Fitting an antibody to a MaoC-like domain-containing protein

The site on this MaoC-like domain-containing protein posed a mixed chemical problem. Its strands displayed aromatic and aliphatic side chains among arginines and glutamates, while the adjoining loops carried further acidic groups. A binder had to cover the nonpolar surface while leaving the charged groups with water or a suitable partner.

The target sequence was: MYFEDIKVGDRIEIPETRVDPQEMLEFSKKYNGALMHTDEKHAAASWAGRITSSGIYTFALMWGYYAPRNFCGEHEVAGTHLEMDFKKPVFAGDVLHGYAAVTGKKERNPYNGTIYVHLEVFNQDGELVLTSDSDDIAKRRPGQA

The starting antibody Fv was: VH: QVQLVQSGAEVKKPGSSVKVSCKASGYTFKDSFMHWVRQAPGQGLEWIGYIQISTGYTEYNQKFKDKATITADESTNTAYMELSSLRSEDTAVYYCARGFKILKYWGQGTLVTVSS VL: DIQMTQSPSTLSASVGDRVTITCSASSSVKSLHWYQQKPGKAPKLLIYTTDILNSGVPARFSGSGSGTEFTLTISSLQPDDFATYYCHQTNSYPWTFGQGTKVEVK

Predicted structure:
Amino acid sequence: MYFEDIKVGDRIEIPETRVDPQEMLEFSKKYNGALMHTDEKHAAASWAGRITSSGIYTFALMWGYYAPRNFCGEHEVAGTHLEMDFKKPVFAGDVLHGYAAVTGKKERNPYNGTIYVHLEVFNQDGELVLTSDSDDIAKRRPGQA
Amino acid sequence: QVQLVQSGAEVKKPGSSVKVSCKASGYTFKDSFMHWVRQAPGQGLEWIGYIQISTGYTEYNQKFKDKATITADESTNTAYMELSSLRSEDTAVYYCARGFKILKYWGQGTLVTVSS
Amino acid sequence: DIQMTQSPSTLSASVGDRVTITCSASSSVKSLHWYQQKPGKAPKLLIYTTDILNSGVPARFSGSGSGTEFTLTISSLQPDDFATYYCHQTNSYPWTFGQGTKVEVK
């Protein structure tokens, strides 16, 4: 959609997405090698009691569905901001689902506008495990500005 | 532990309305969704809709959009469903359920009987 | 609307039998949930996301399928398993249940 066609309150739902134990561990070993994410003995002694998903991996799983289906589509210019809040631990075998919603819009110039996107992620128990807030720049309709 | 406790059975006349309550405990009420599911006597389950507590956002099965109104009160951790213009075919057990796409926790159900 | 059709509608079985219930979707769904319900009780989640057992559900229950065809299997029916079973899709609004399969004593 062009900037003008995207409306505050629009939602894209993210279907059930499994946290695969091998993929989760491979991500951690490559991108976030903290012992709480990679070492079973260390994690068993930790607050969570098990190896936890890296918060970035949890985000990536859900964003991986959203990104190719994002609100801007072929008129996407760039993302410029991302915040994440990790609300609850996520474990291998969890099933995540959620939604992305447009929470605001701001004109930038005659060619572009900013879309504010809020993501919420829930586990199989209906618990909120992650939120994120991000910016996405969409093209404006040519010749109208 | 998660608990959903619904209001008691109701007997109503055709043309009236009823408001069923679902009081939640054992979790952060605002961080979740509340669904309503109907079961007519001897029949299957029908999804009515949900409310997202934190935003007031609702989704309805189009079949029930003119029949049911789903609301919530964060101050009392209670979700509500109001049924309007009651008819005899609205006689059913109505369940609340907590979750988004996976309905793990259910209330005990509320029988609404519509008869003259 | 995605219609969910269960087969059979009623099934007579004995303790120890292998029971298979199918759920067919009118269009493709990514995953499916299964609920058990006993008379006068709320539905109980058995299996979520096609094949994952909910906490506390016995290992004799299993789920499988993809696309438009899904199954619930009870490997060896127990007395506690006489109930009605519902499939549920949450892929497209409105979210729809199958009509139910009643498993009753032969």
């Amino acid at each position: 959609m062009y900037f003008e066609d995207i409306k505050v309150g629009d939602r894209i739902e993210i279907p059930e997405t499994r946290v695969d134990p091998q993929e989760m561990l491979e991500f951690s070993k490559k991108y976030n090698g903290a012992l709480m994410h990679t070492d079973e003995k260390h994690a068993a002694a930790s607050w969570a009691g098990r190896i936890t998903s890296s918060g970035i991996y949890t985000f990536a799983l859900m964003w991986g569905y959203y990104a190719p289906r994002n609100f801007c589509g072929e008129h996407e210019v760039a993302g410029t901001h991302l915040e994440m809040d990790f609300k609850k631990p996520v474990f291998a075998g969890d099933v995540l689902h959620g939604y992305a919603a447009v929470t605001g819009k701001k004109e930038r110039n005659p060619y572009n506008g900013t879309i504010y996107v809020h993501l919420e992620v829930f586990n199989q128990d209906g618990e909120l495990v992650l939120t994120s807030d991000s910016d996405d720049i969409a093209k404006r309709r040519p010749g109208q500005a | 532990q998660v608990q959903l406790v619904q209001s008691g059975a109701e007997v109503k006349k055709p043309g009236s309305s009823v408001k069923v309550s679902c009081k939640a405990s054992g979790y952060t009420f605002k961080d979740s969704f509340m669904h309503w599911v109907r079961q007519a006597p001897g029949q299957g389950l029908e999804w009515i809709g949900y409310i997202q507590i934190s935003t007031g956002y609702t989704e309805y099965n189009q079949k029930f959009k003119d029949k049911a109104t789903i609301t919530a009160d964060e101050s009392t951790n209670t979700a509500y469903m109001e049924l309007s213009s009651l008819r005899s075919e609205d006689t059913a057990v109505y369940y609340c359920a907590r979750g988004f796409k996976i309905l793990k926790y259910w209330g005990q159900g509320t029988l609404v009987t519509v008869s003259s | 609307d995605i219609q969910m059709t269960q087969s059979p509608s009623t099934l007579s079985a004995s303790v120890g039998d292998r029971v298979t219930i199918t759920c067919s979707a009118s269009s493709s769904v990514k995953s499916l949930h299964w609920y058990q319900q006993k008379p006068g009780k709320a539905p109980k989640l058995l299996i979520y996301t096609t094949d994952i057992l909910n906490s506390g559900v016995p290992a004799r229950f299993s789920g499988s399928g993809s696309g438009t065809e899904f199954t619930l299997t009870i490997s060896s029916l127990q007395p506690d398993d006489f109930a009605t079973y519902y499939c549920h899709q949450t892929n497209s609004y409105p979210w729809t249940f199958g009509q139910g399969t009643k498993v009753e004593v032969k």

All structures and outcomes described here were computational predictions, untested by experiment. Residues are numbered sequentially along each chain, without an antibody numbering scheme, and the binder's residues are marked heavy or light.

In the starting model, heavy Phe33 and Phe100 lay against the target's aromatic patch, which included His97, Tyr99 and Phe122. Heavy Lys101 and Lys104 formed salt bridges with target Glu13 and Asp125, respectively, and the light chain gathered around target Glu16 and Arg18. Each candidate was built from, and compared with, the best design so far, called the working design.

1. The outcome of light T90I was no real change in predicted binding. In CDR-L3, light Thr90 had hydrogen-bonded to target Glu16. Isoleucine, similarly branched but lacking the hydroxyl, only grazed target His97. Light Lys30 gained contact with target Glu16, while heavy Phe100 lost contact with target Glu13. The threonine's hydrogen bond seemed dispensable, perhaps because the glutamate had other partners. The edit was not kept.

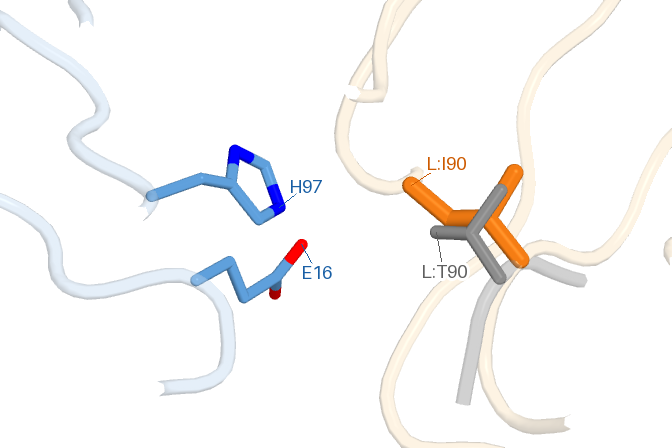
Light T90I is shown with the old side chain in gray, the new one in orange, and target Glu16 and His97 in blue. Only one of the repeated predictions is pictured each time, with dashes for its possible hydrogen bonds; the text counts only contacts that most of the models share.

2. With heavy K101P and light K30N applied, predicted binding was greatly reduced. Heavy Lys101 in CDR-H3 had paired with target Glu13 and made a backbone hydrogen bond to target His97, while light Lys30 in CDR-L1 had rested on target Pro15. The candidate could not be placed reliably, so its contacts were unknown. Losing two positive charges beside an acidic surface, or constraining the loop with proline, may have been responsible. Both edits were dropped.

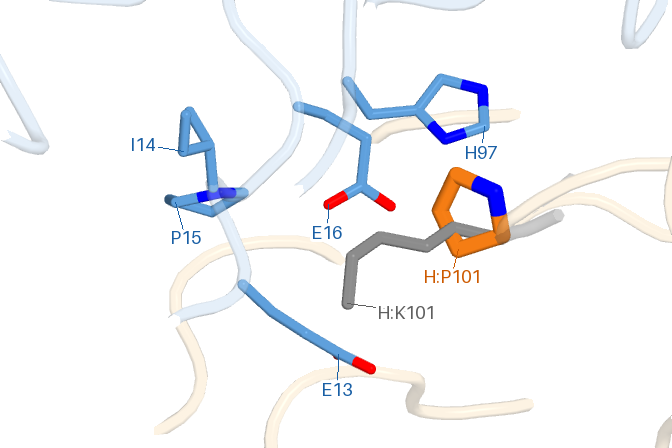
Heavy K101P is overlaid on the earlier design's pose, near target Glu13, Pro15, Glu16 and His97.

3. The binder was modified through heavy S32K and heavy Y105W, and its computed affinity fell. Heavy Ser32 in CDR-H1 had hydrogen-bonded to the backbone of target Gly126, whereas lysine simply lay against target Gly126 and Glu127. In CDR-H3, heavy Trp105 pressed on target Asp125, which the tyrosine had only brushed. Heavy Asp31 also lost contact with target Leu128. The added packing may have been poor compensation for a hydrogen bond, although neither edit was tested alone. The working design stayed unchanged.

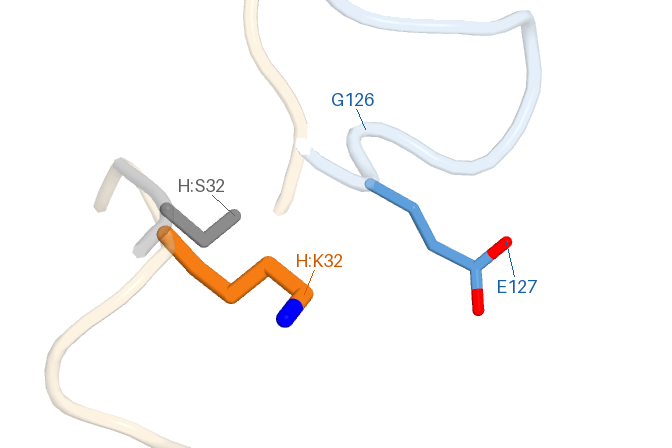
Heavy S32K is shown beside target Gly126 and Glu127.

4. The next candidate carried light T90Q, and the outcome for predicted binding was an improvement. Glutamine gave up the threonine's hydrogen bond to target Glu16 and made no lasting target contact of its own. However, light Lys30 moved from target Pro15 to Glu16 and hydrogen-bonded to its backbone, while heavy Phe100 again lost contact with target Glu13. The benefit may therefore have been indirect, since isoleucine had not brought about that backbone bond. This candidate became the working design.

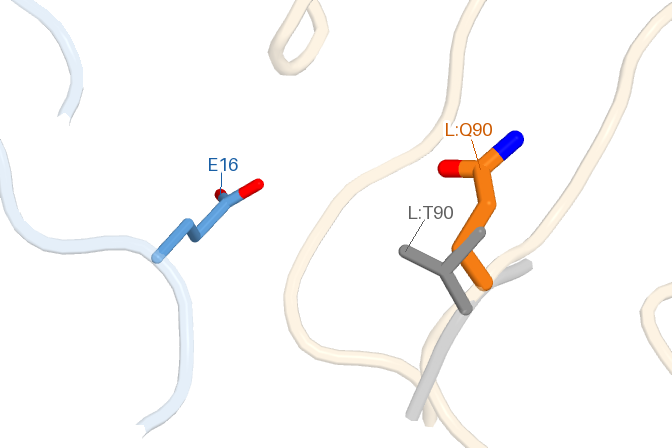
Light T90Q is shown with target Glu16.

5. Heavy Y57R and the reversion light Q90T together gave no real change in modelled binding. In CDR-H2, heavy Arg57 lay against target Arg11 as the tyrosine had, but brought like charges close together. The restored light Thr90 scarcely reached target Glu16, and light Lys30 lost its hold on that residue. Heavy Phe100 and Lys101 gained packing on target Glu13, and heavy Phe100 replaced heavy Gln52 in packing against target Tyr99. Because the reversion undid a helpful edit, the arginine may have offset a loss. The working design kept light Gln90 and heavy Tyr57.

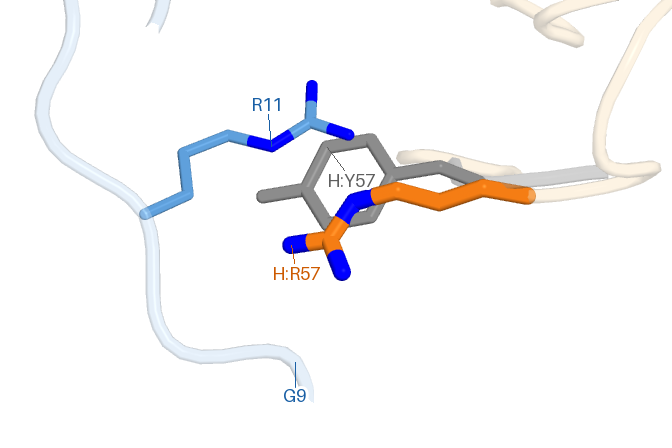
Heavy Y57R is shown near target Gly9 and Arg11.

6. With heavy F33Y and heavy Y57F applied, binding was predicted to be much weaker. Heavy Phe33 in CDR-H1 had rested against target Phe122, and heavy Tyr57 against target Arg11. The edits merely added a hydroxyl to one ring and removed it from another, yet no dependable pose emerged. Burying an unpaired hydroxyl beside the aromatic patch was one possible cause, but the two effects could not be separated. Neither edit was retained.

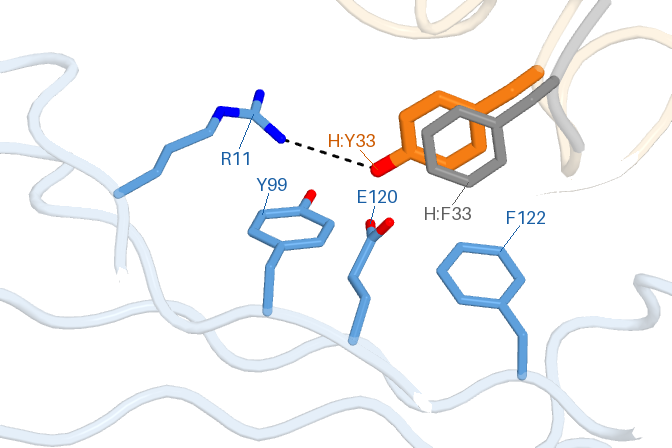
Heavy F33Y is shown among target Arg11, Tyr99, Glu120 and Phe122.

7. Heavy R98T and light Y48N were introduced, and predicted affinity fell steeply. Heavy Arg98 in CDR-H3 had hydrogen-bonded to the backbone of target Asp125, and the framework residue light Tyr48 had covered target Val95 and Gln124. Both replacements were shorter and probably could not span the same gaps, though the modelled complex was too uncertain to confirm this. The candidate was set aside.

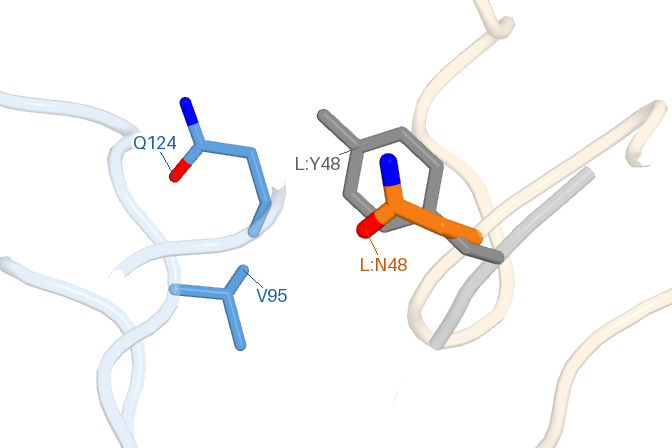
Light Y48N is shown beside target Val95 and Gln124.

8. A single edit was made, heavy F100W, and computed binding stayed about the same. Heavy Phe100 had contacted target His97, Gly98 and Phe122. The larger indole kept these partners and also reached target Glu13 and Tyr99. The patch evidently had room for a bigger ring, but broader contact alone brought no clear benefit. The working design kept its phenylalanine.

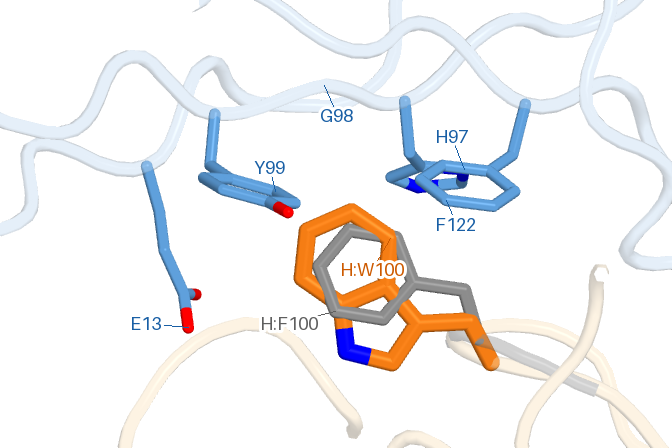
Heavy F100W is shown against target Glu13, His97, Gly98, Tyr99 and Phe122.

9. The outcome of heavy F100W combined with heavy Y105K was a gain in predicted binding. The tryptophan made the same contacts as in the previous candidate. Heavy Lys105 had no stable target partner, whereas the tyrosine had skimmed target Asp125. Heavy Lys104 gained packing on target Gln124, and light Tyr48 lost it on target Val95. Since tryptophan alone had been neutral, the comparison pointed to the new lysine, at least in this pairing. It may have adjusted the loop or added longer-range attraction to the target's acidic groups. Both edits entered the working design.

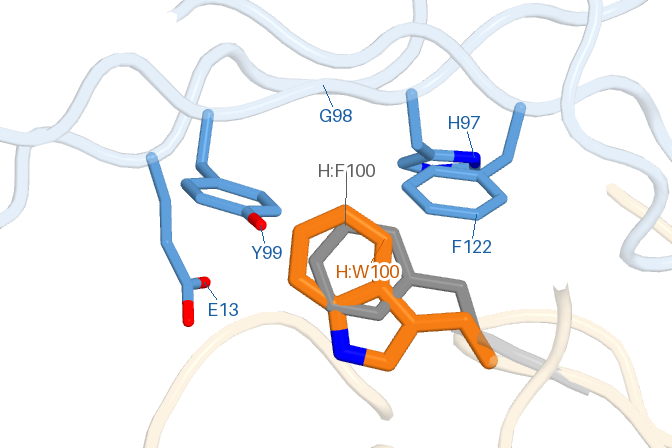
Heavy F100W is shown in this candidate with target Glu13, His97, Gly98, Tyr99 and Phe122.

10. With heavy G99Y and light I52M in place, expected binding was sharply reduced. Heavy Gly99 in CDR-H3 had just reached target Gly126, and light Ile52 in CDR-L2 had leaned on target Arg18. No trustworthy arrangement was obtained for the new residues. Glycine fits tight spaces and unusual backbone angles, so a tyrosine could have distorted the loop, though the methionine may also have contributed. Both edits were discarded.

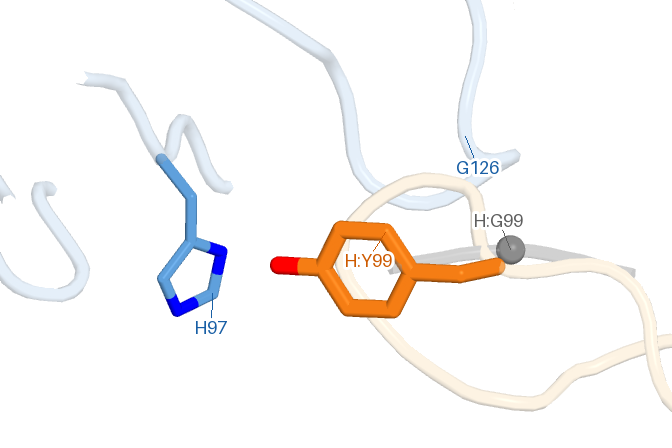
Heavy G99Y is overlaid on the earlier design's pose, with target His97 and Gly126.

11. The binder was altered through heavy R98Y and light I52M, and its modelled affinity fell. Heavy Tyr98 only grazed target Asp125, losing the arginine's hydrogen bond to its backbone. Light Met52 made glancing contact with target Arg18 and Gly93 in place of the isoleucine's packing on target Arg18. Both positions had loosened, so either could have explained the decline. The working design was unchanged.

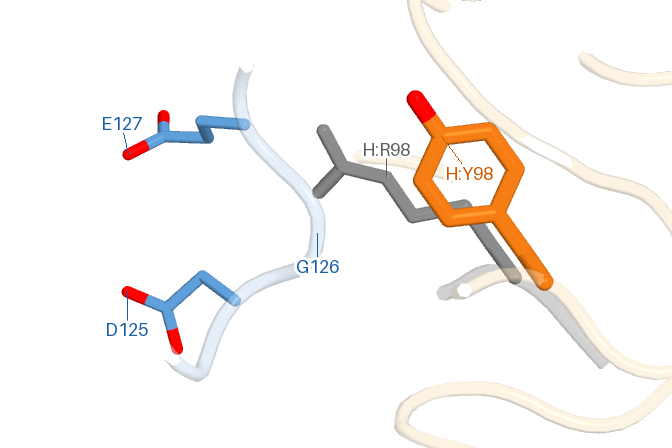
Heavy R98Y is shown beside target Asp125, Gly126 and Glu127.

12. One edit was made, heavy Q52Y, and the result for predicted binding was a large decline. Heavy Gln52 in CDR-H2 had hydrogen-bonded to target Arg11, Tyr99 and Glu120, a role suited to an amide that both donates and accepts. The candidate had no reliable pose, but a bulky phenol probably could not fit the same space and satisfy the same partners. Here the loss could be assigned to a single position, and the glutamine stayed.

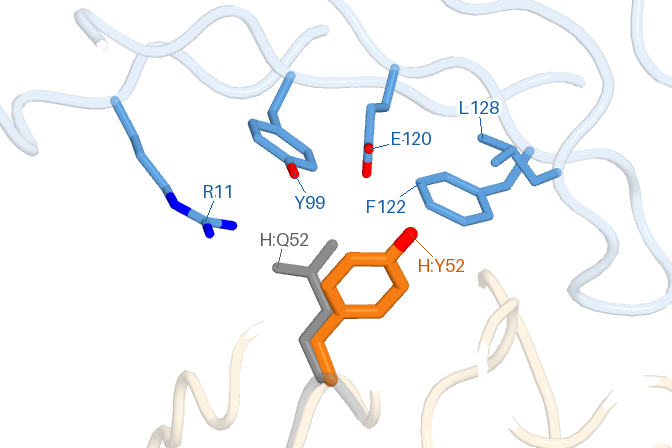
Heavy Q52Y is overlaid on the earlier design's pose, among target Arg11, Tyr99, Glu120, Phe122 and Leu128.

13. The outcome of heavy S32P and heavy I102W was a severe loss of computed binding. Heavy Ser32 had bonded to the backbone of target Gly126, while heavy Ile102 in CDR-H3 had nestled among target Val95, His97 and Gln124. Proline removed the hydroxyl, and tryptophan may have crowded its neighbours, but the candidate's placement was too doubtful to tell which mattered. Neither edit was carried forward.

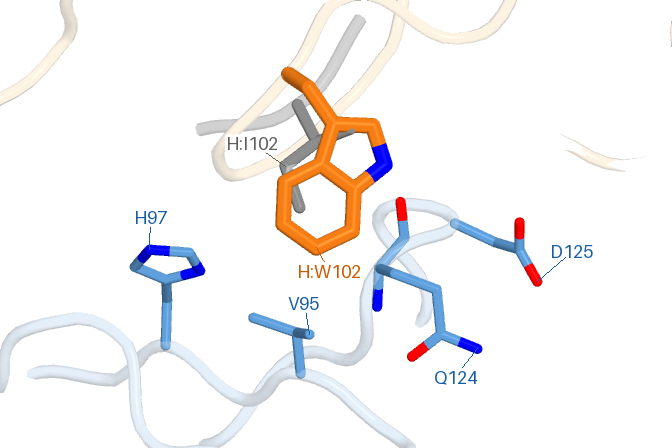
Heavy I102W is overlaid on the earlier design's pose, near target Val95, His97, Gln124 and Asp125.

14. With heavy Y57R and light W95F applied, predicted binding was enhanced. Heavy Arg57 again took the tyrosine's place against target Arg11. Despite their like charges, arginines can stack their flat guanidinium groups, which may explain why this pairing was tolerated in both candidates that carried it. Neither tryptophan nor phenylalanine at light position 95, in CDR-L3, touched the target consistently. The contacts did not explain the gain, and neither edit could be credited alone. Both were kept.

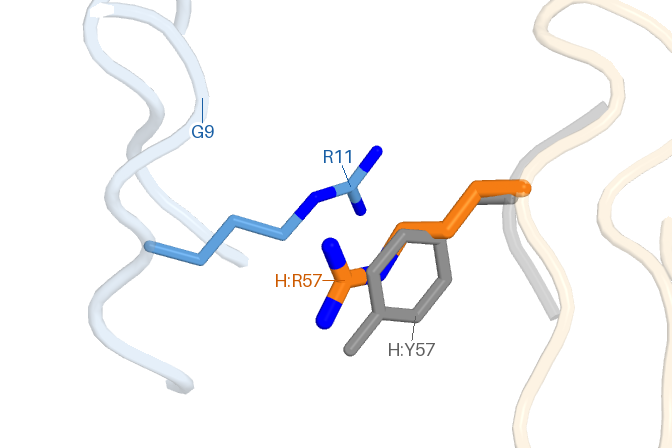
Heavy Y57R is shown in this candidate with target Gly9 and Arg11.

Candidate 14 was the best design overall and was predicted to bind far better than the start, with a confidently modelled interface. It carried heavy Y57R, F100W and Y105K, together with light T90Q and W95F.

Its sequence was: VH: QVQLVQSGAEVKKPGSSVKVSCKASGYTFKDSFMHWVRQAPGQGLEWIGYIQISTGRTEYNQKFKDKATITADESTNTAYMELSSLRSEDTAVYYCARGWKILKKWGQGTLVTVSS VL: DIQMTQSPSTLSASVGDRVTITCSASSSVKSLHWYQQKPGKAPKLLIYTTDILNSGVPARFSGSGSGTEFTLTISSLQPDDFATYYCHQQNSYPFTFGQGTKVEVK

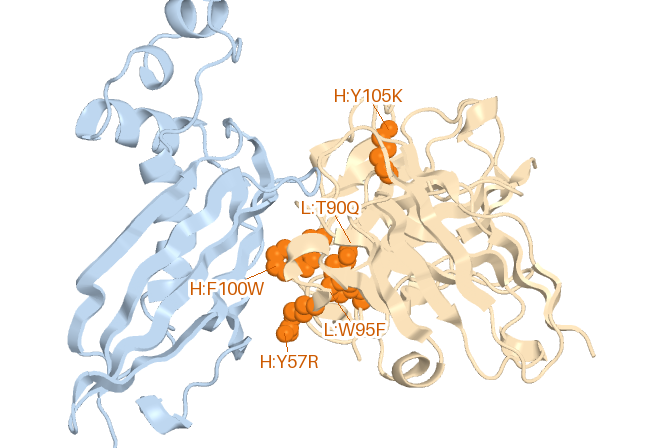
The whole final complex is shown with the target in pale blue, the binder in pale orange, and side chains that differ from the start as orange spheres.

For this target, the predictions favored an aromatic centre surrounded by well-placed polar groups. Heavy Phe33 and either phenylalanine or tryptophan at heavy 100 covered the aromatic patch, with the aliphatic heavy Ile102 alongside. The amide of heavy Gln52 was the clearest individual requirement. Heavy Ser32 and Arg98 hydrogen-bonded to the target's loop backbone, and heavy Lys101 and Lys104 matched target Glu13 and Asp125. Light Lys30 and Ser31 held target Glu16, while light Asp51 and Ile52 offered target Arg18 a negative charge and a packing surface.

The predicted gains came in candidates that preserved this network and included an edit just outside direct contact: light Gln90, heavy Lys105 alongside heavy Trp100, and light Phe95 alongside heavy Arg57. The predictions disfavored tyrosine at heavy 52. On the weaker evidence of paired edits, they also argued against prolines at heavy 32 and 101, large rings at heavy 99 and 102, an added hydroxyl at heavy 33, and replacing heavy Arg98, light Tyr48 or light Ile52.